# Side-chain changes in a minibinder against an Echinicola DUF6265 family protein

The target is a DUF6265 family protein from Echinicola.

Target sequence: MMKNTLLSILFILVSLFYSQAQEVILQEKGFEAAGAEIADLSWMVGYWKGPGLNGECDELWMPAQDNSMIGVFRYSEKGKLIFTEYMAIEEEKRKINLKVKHFSANFSPWEEKDHWVNFPLIKIEGQTAYFNGLTIQRSGDKMTIKLVMEHNGAYSVTTFEYDRFEL

Starting binder: MNLWEILIEIFTNGNVTEEEIEEANKEFIKEKKRLKEALEKNPDDEELQEEFREWKVMYGMFKSYYEYWLERKKEEQ

Computed backbone of the complex, before any changes:
Amino acid sequence: MMKNTLLSILFILVSLFYSQAQEVILQEKGFEAAGAEIADLSWMVGYWKGPGLNGECDELWMPAQDNSMIGVFRYSEKGKLIFTEYMAIEEEKRKINLKVKHFSANFSPWEEKDHWVNFPLIKIEGQTAYFNGLTIQRSGDKMTIKLVMEHNGAYSVTTFEYDRFEL
Amino acid sequence: MNLWEILIEIFTNGNVTEEEIEEANKEFIKEKKRLKEALEKNPDDEELQEEFREWKVMYGMFKSYYEYWLERKKEEQ
Repeated sequence: MMKNTLLSILFILVSLFYSQAQEVILQEKGFEAAGAEIADLSWMVGYWKGPGLNGECDELWMPAQDNSMIGVFRYSEKGKLIFTEYMAIEEEKRKINLKVKHFSANFSPWEEKDHWVNFPLIKIEGQTAYFNGLTIQRSGDKMTIKLVMEHNGAYSVTTFEYDRFEL
Repeated sequence: MNLWEILIEIFTNGNVTEEEIEEANKEFIKEKKRLKEALEKNPDDEELQEEFREWKVMYGMFKSYYEYWLERKKEEQ
């Protein structure tokens, strides 16, 4: 009885560990990415809502057109908009990049005109996309986004958990 | 505490005090001054240029929260 209980507990812990192994991948600048096509990200299309940070988030992704996908993101707390993002995923010669610009509640931009925050794609495995520092995974009508925030060697991961909704 | 750690704390703390947000603001201003002075001496340093672009993004995030925080405090009166 005791031995079976301990084995069951260990198996559960190992299963939880493997589930969390879908973390964020970090690569050096200039890394060699696996080739991919924008169509391999079609599963991201839709309207997504869920908690994030200390508030509520929603995110919309349009179907691909002209080797690109366009998305928007909103972060709110207690019914007040705090910031938004304009997002694009672009493919050129089987290389994919996700790029972001941020805007305050009054839609003033954070980045300069010609600058974006970039997340180059490392690889896609089914409905999991590993961008450099950003992992997006879909399972049914749920989508999880994990983002690394790194500065001077310090590392933390922020998680956004979405459900899919109809517009 | 680095600026990203300050932002994470602010965006995950449901009860940011005036002291905390003012201290965060001071840290952002201090880092801005450091980066501007460093870039004045080495204007073509690509790593410093990237650090300043990151600072601008982080400061945008901070200001967006600070404006929300001020509005919330005004409504509490």

All structures and effects on binding described here are computational predictions, not measurements.

## 1. W4Y and F11Y

In the starting binder's first helix, Trp4 contacts target Met149 and His151, while Phe11 sits against target Leu53, Tyr75, Ile82 and Phe83 and forms a backbone hydrogen bond with Asn54. The W4Y/F11Y variant ranks higher and becomes the template for further changes. Both tyrosines keep these contacts, and Tyr4 adds target Glu150. Retaining aromatic rings probably preserves the packing, but neither change can be credited alone.

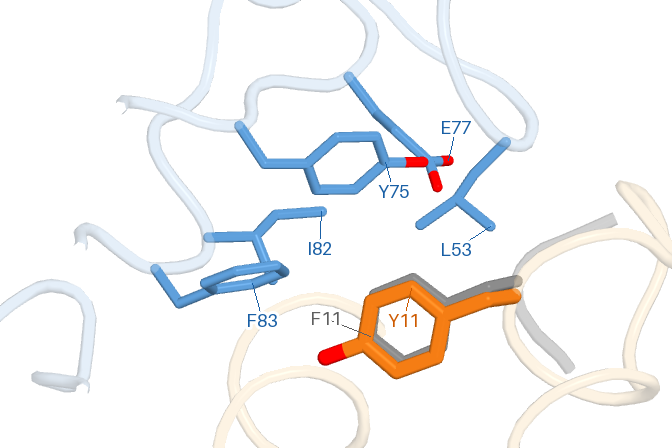
F11Y, with the old side chain in gray, the new in orange, and target Leu53, Tyr75, Ile82 and Phe83 in blue. The close-ups each come from a single predicted structure, whose polar contacts are dashed; the discussion ignores those that don't recur across predictions.

## 2. Y11N and G14H

Y11N removes the ring from the target's Tyr75/Ile82/Phe83 patch, and G14H replaces a loop glycine that grazes target Asn54. Predicted affinity is far lower, and the binder cannot be placed reliably. A small amide probably covers this hydrophobic patch poorly, although the loop may also need glycine's flexibility.

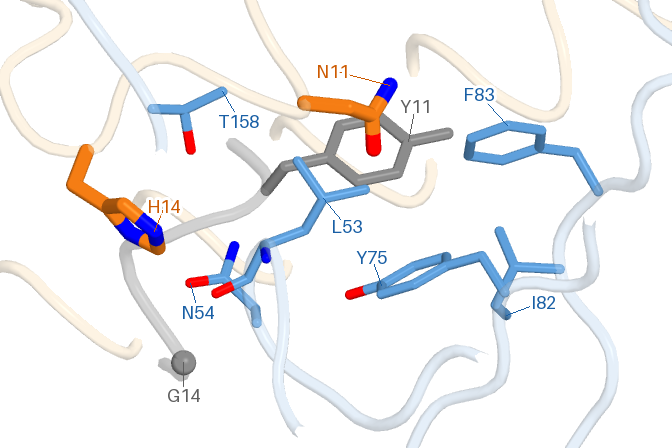
Y11N and G14H near target Asn54, Tyr75 and Phe83.

## 3. G60Y and Y68N

In the binder's third helix, G60Y enlarges a glycine that skims target Ser104 and Trp110, and Y68N removes a ring lying against target Glu77, Lys80 and Ile82. This variant ranks far lower. Tyr60 meets Trp110 and Asn68 hydrogen-bonds to Glu77, but binder Tyr11 and Ser64 both lose Ile82, and Ser64 loses its bond to Ser104. Added bulk at 60, lost bulk at 68, or both may disturb the fit.

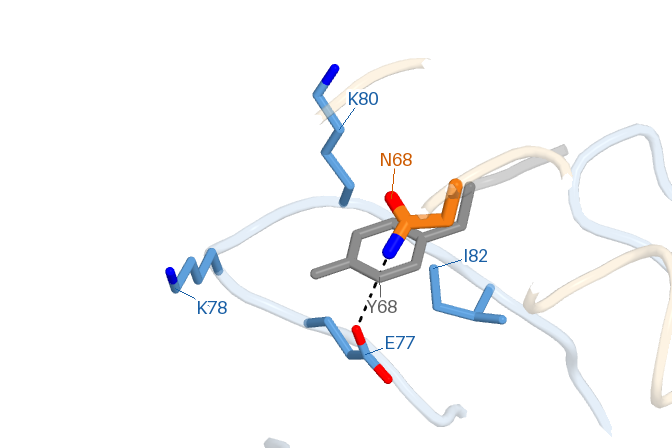
Y68N near target Glu77, Lys80 and Ile82.

## 4. Y11K and K56M

Y11K replaces the ring contacting target Tyr75 and Phe83, while K56M removes a salt bridge to target Glu112. The pair is predicted to destabilize the complex severely, leaving no dependable binding geometry. A charge on the hydrophobic patch and the lost ion pair could both contribute.

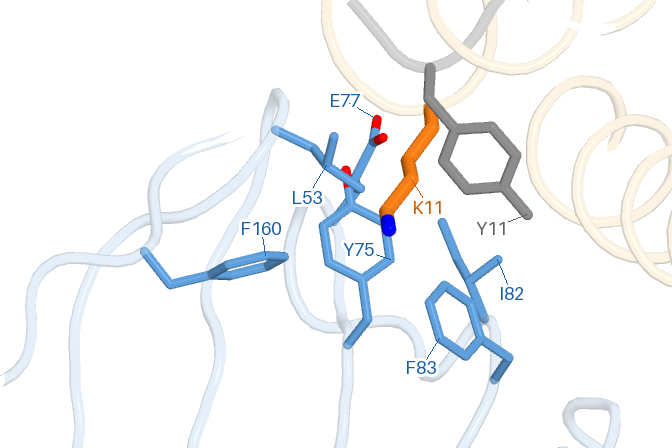
Y11K, overlaid on the template's pose, near target Tyr75, Ile82 and Phe83.

## 5. G60N and M61K

G60N and M61K alter two neighbors of target Trp110, which Gly60 brushes and Met61 rests against. Predicted affinity is essentially unchanged, and the template is kept. Both new residues contact Trp110, and Asn60 hydrogen-bonds to its backbone. Lysine's long aliphatic stem plausibly stands in for methionine, while losses elsewhere may offset the new bond.

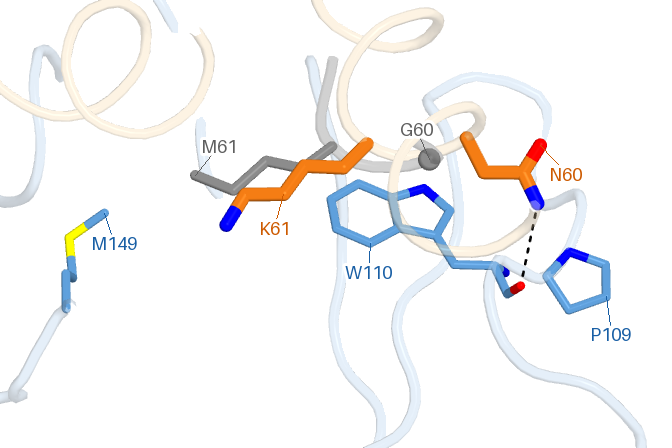
G60N and M61K near target Pro109, Trp110 and Met149.

## 6. Y11I and K56S

Y11I puts a branched aliphatic residue in place of the ring on the target's hydrophobic patch, and K56S removes the lysine paired with target Glu112. The variant ranks far below the template. The binder shifts: Ile11 only grazes target Asn54, Ser56 scarcely reaches the target, and binder Tyr4 and Ile8 lose target Met149. Hydrophobicity alone may not suffice at position 11, though the missing salt bridge confounds this reading.

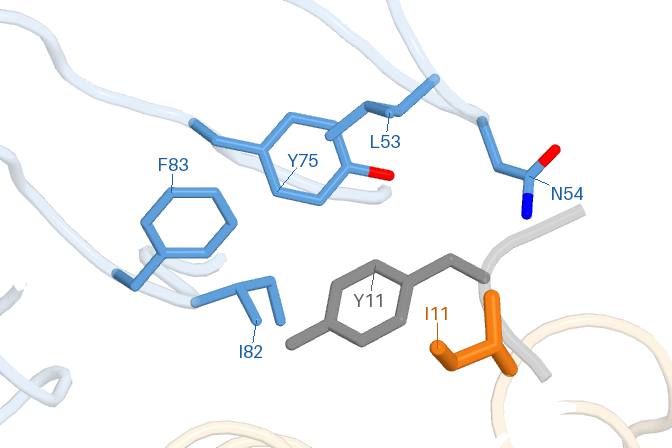
Y11I near target Asn54, Tyr75 and Phe83.

## 7. Y4W and Y68F

Y4W restores tryptophan beside target Met149, Glu150 and His151, and Y68F removes the hydroxyl from the ring against target Glu77, Lys80 and Ile82. The ranking is about level, so the template stays. Both rings keep the same partners, suggesting that neither tyrosine hydroxyl is essential.

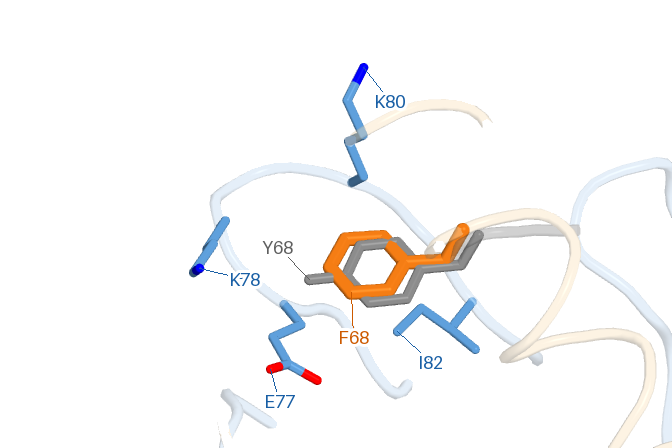
Y68F near target Glu77, Lys80 and Ile82.

## 8. E54R and Y68R

E54R reverses a charge in marginal contact with target His151, and Y68R replaces the ring against target Glu77, Lys80 and Ile82. Predicted affinity is much lower. Binder Arg54 finds no lasting partner, while Arg68 keeps Ile82 and bonds to the backbone of target Leu81 but leaves Glu77 and Lys80. As with Y68N, a hydrogen bond may be poor compensation for a ring's broad surface.

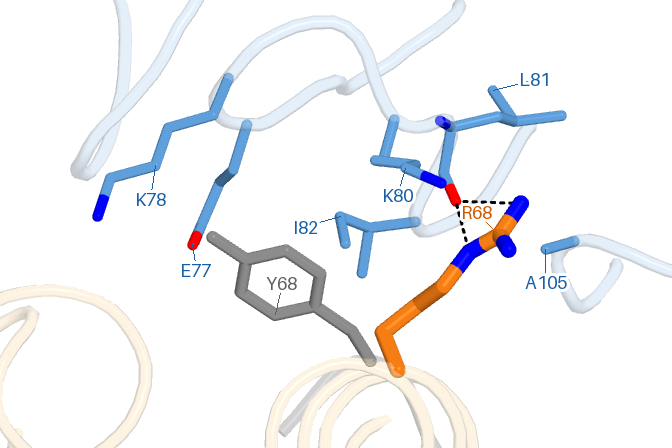
Y68R near target Glu77, Lys80, Leu81 and Ile82.

## 9. Y11H and T12H

Y11H changes the ring on the target's hydrophobic patch, and T12H replaces a threonine touching target Leu53. Together they are predicted to destabilize the complex greatly, and no reliable arrangement emerges. Histidine, though aromatic, may be too small and polar at 11 or too bulky at 12.

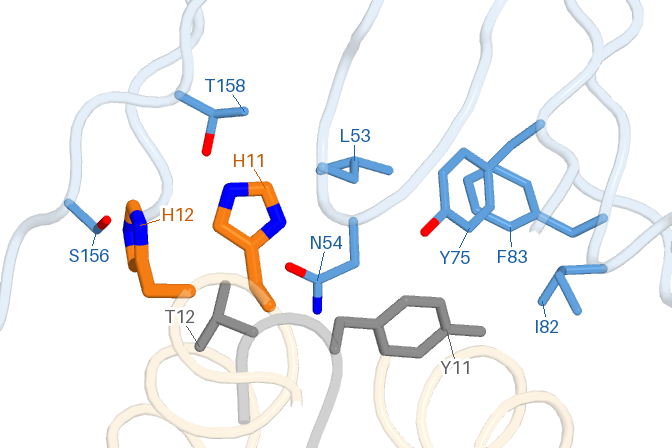
Y11H and T12H near target Leu53, Tyr75 and Phe83.

## 10. E54A and V57R

E54A trims the glutamate that skims target His151, and V57R replaces a valine resting on target Glu111. The variant ranks far lower, with its placement uncertain. Despite the nearby target glutamates, arginine may not fit a space that suits compact valine; losing binder Glu54 could also matter.

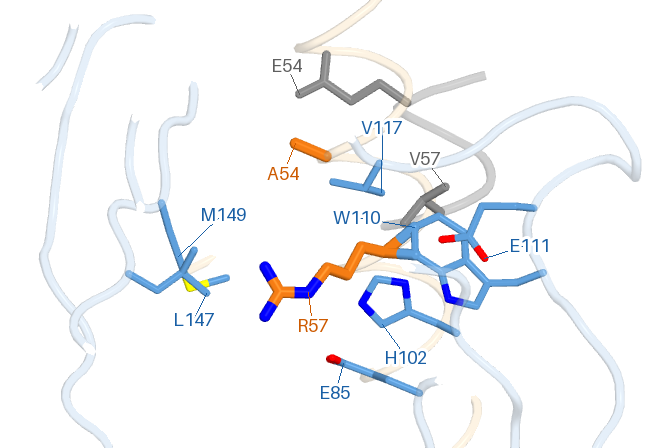
E54A and V57R near target Trp110, Glu111 and Met149.

## 11. E5Q and N13T

E5Q neutralizes a glutamate that just reaches target Ala154, and N13T replaces an asparagine with no persistent target partner. Predicted affinity is higher, and this variant becomes the template. Gln5 lies against target His151, Thr13 lightly touches target Asn54, and the backbone of binder Gly60 gains a hydrogen bond to target Trp110, although binder Glu75 loses its salt bridge to target Lys80. A subtle reseating may explain the gain, which cannot be assigned to either change.

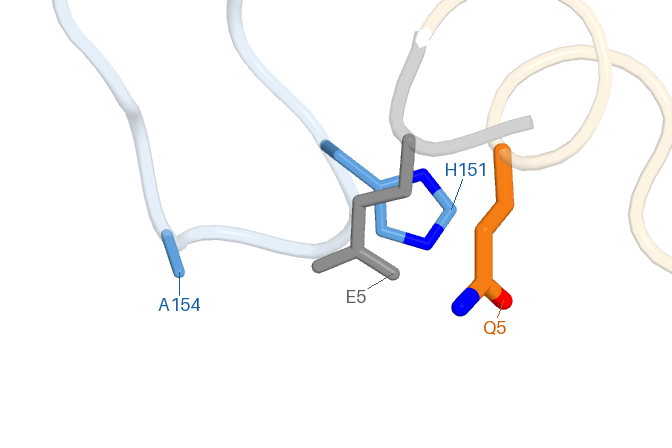
E5Q near target His151 and Ala154.

## 12. Y11K and T12F

Y11K removes the ring from target Tyr75, Ile82 and Phe83, while T12F adds one where threonine grazes target Leu53, Asn54 and Met149. The result ranks far below the new template and has no well-defined binding mode. A ring at the adjacent position apparently cannot rescue lysine at 11.

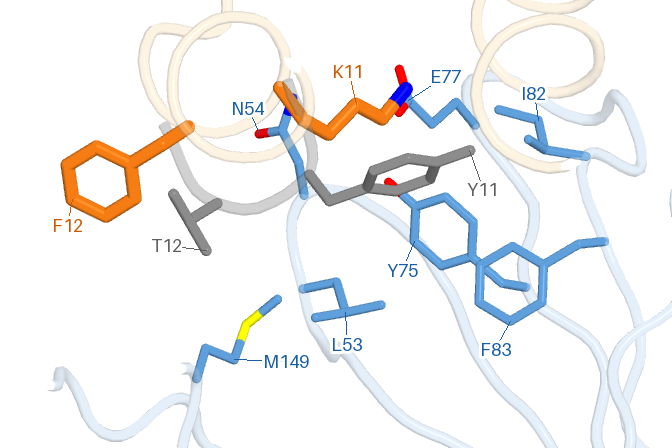
Y11K and T12F, overlaid on the template's pose, near target Leu53, Tyr75 and Phe83.

## 13. S64A and Y68F

S64A changes a serine that touches target Ile82 and hydrogen-bonds to Ser104 and Trp110, and Y68F again alters the ring against target Glu77, Lys80 and Ile82. Predicted affinity is about the same, and neither change is kept. Ala64 retains only Ile82, while Phe68 retains its partners. The serine's hydrogen bonds thus appear dispensable.

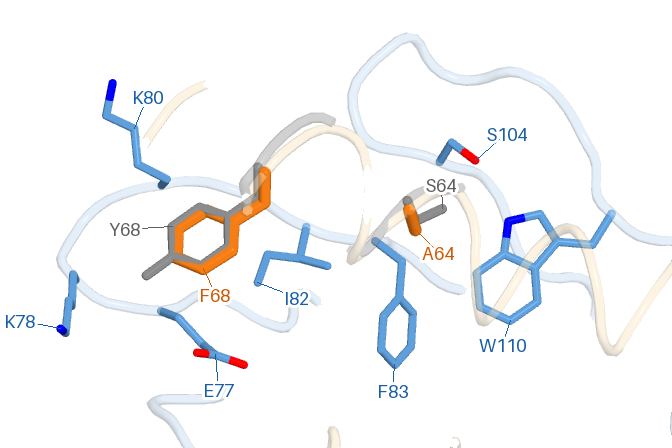
S64A and Y68F near target Glu77, Ile82, Ser104 and Trp110.

## 14. G14L and S64L

G14L replaces the loop glycine bordering target Asn54, and S64L enlarges the serine among target Ile82, Ser104 and Trp110. These changes are predicted to destabilize the complex strongly, and the new contacts are uncertain. Since alanine is tolerated at 64, leucine may overfill the site, though losing the glycine is another explanation.

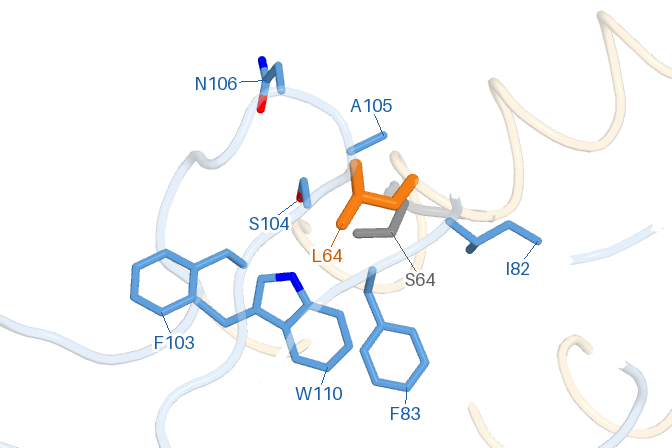
S64L, overlaid on the template's pose, near target Ile82, Ser104 and Trp110.

## 15. Y11S and T13Q

Y11S strips the ring from the target's hydrophobic patch, and T13Q lengthens a residue in glancing contact with target Asn54. The variant ranks much lower and yields no trustworthy pose. Serine probably leaves the patch uncovered, consistent with the other variants lacking tyrosine or phenylalanine here.

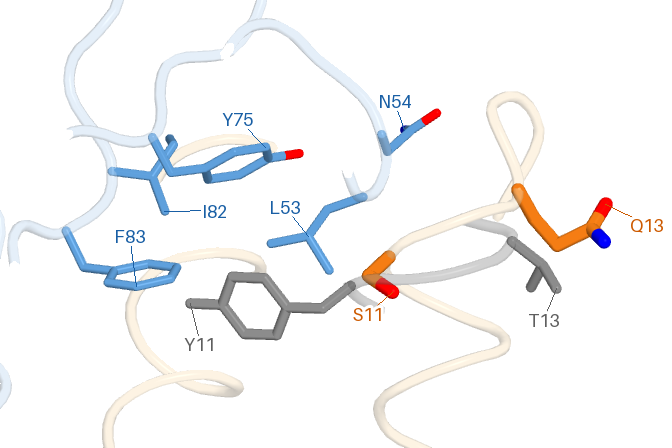
Y11S and T13Q near target Asn54, Tyr75 and Phe83.

## 16. Q5R and V57E

Q5R places a positive charge where glutamine meets target His151, and V57E a negative one where valine meets target Trp110 and Glu111. Predicted affinity is far lower, and the binder's position is unresolved. Glu111 may repel Glu57, but the similar result with V57R suggests a shared need for a compact nonpolar residue. Neither change at 57 is tested alone.

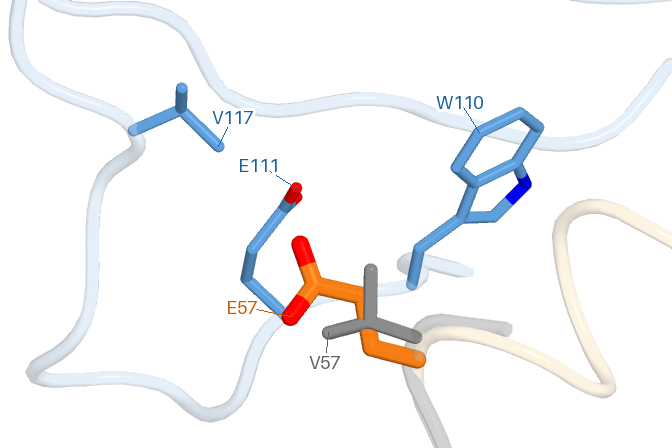
V57E, overlaid on the template's pose, near target Trp110, Glu111 and Val117.

## Final design and interface preferences

The best design is variant 11, which carries W4Y, E5Q, F11Y and N13T. It ranks far higher than the starting binder, and its interface is predicted with confidence.

Final binder: MNLYQILIEIYTTGNVTEEEIEEANKEFIKEKKRLKEALEKNPDDEELQEEFREWKVMYGMFKSYYEYWLERKKEEQ

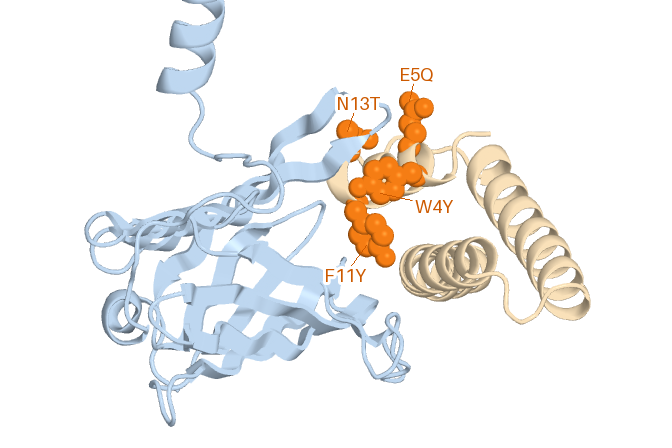
The final complex, with the target in pale blue, the binder in pale orange and side chains that differ from the start as orange spheres.

Because the changes come in pairs, preferences at single positions are inferences. The predictions most consistently favor two aromatic rings around target Ile82: tyrosine or phenylalanine at binder position 11, against target Tyr75 and Phe83, and either one at 68, against target Glu77 and Lys80. Along target Met149 to His151, they favor a binder with tyrosine or tryptophan at 4, Ile8, and Gln5, which is introduced together with Thr13.

Around target Trp110, the favored binder keeps compact Val57, glycine or asparagine at 60, a long side chain at 61, and serine or alanine at 64, with Lys56 paired to target Glu112. The predictions disfavor replacing either key ring with a small or charged residue, isoleucine or histidine at 11, charge at 57, and bulk at 60 or 64. Every variant that replaces binder Gly14, Glu54 or Lys56 also ranks far lower. Overall, they favor aromatic coverage and close fit over extra side-chain hydrogen bonds.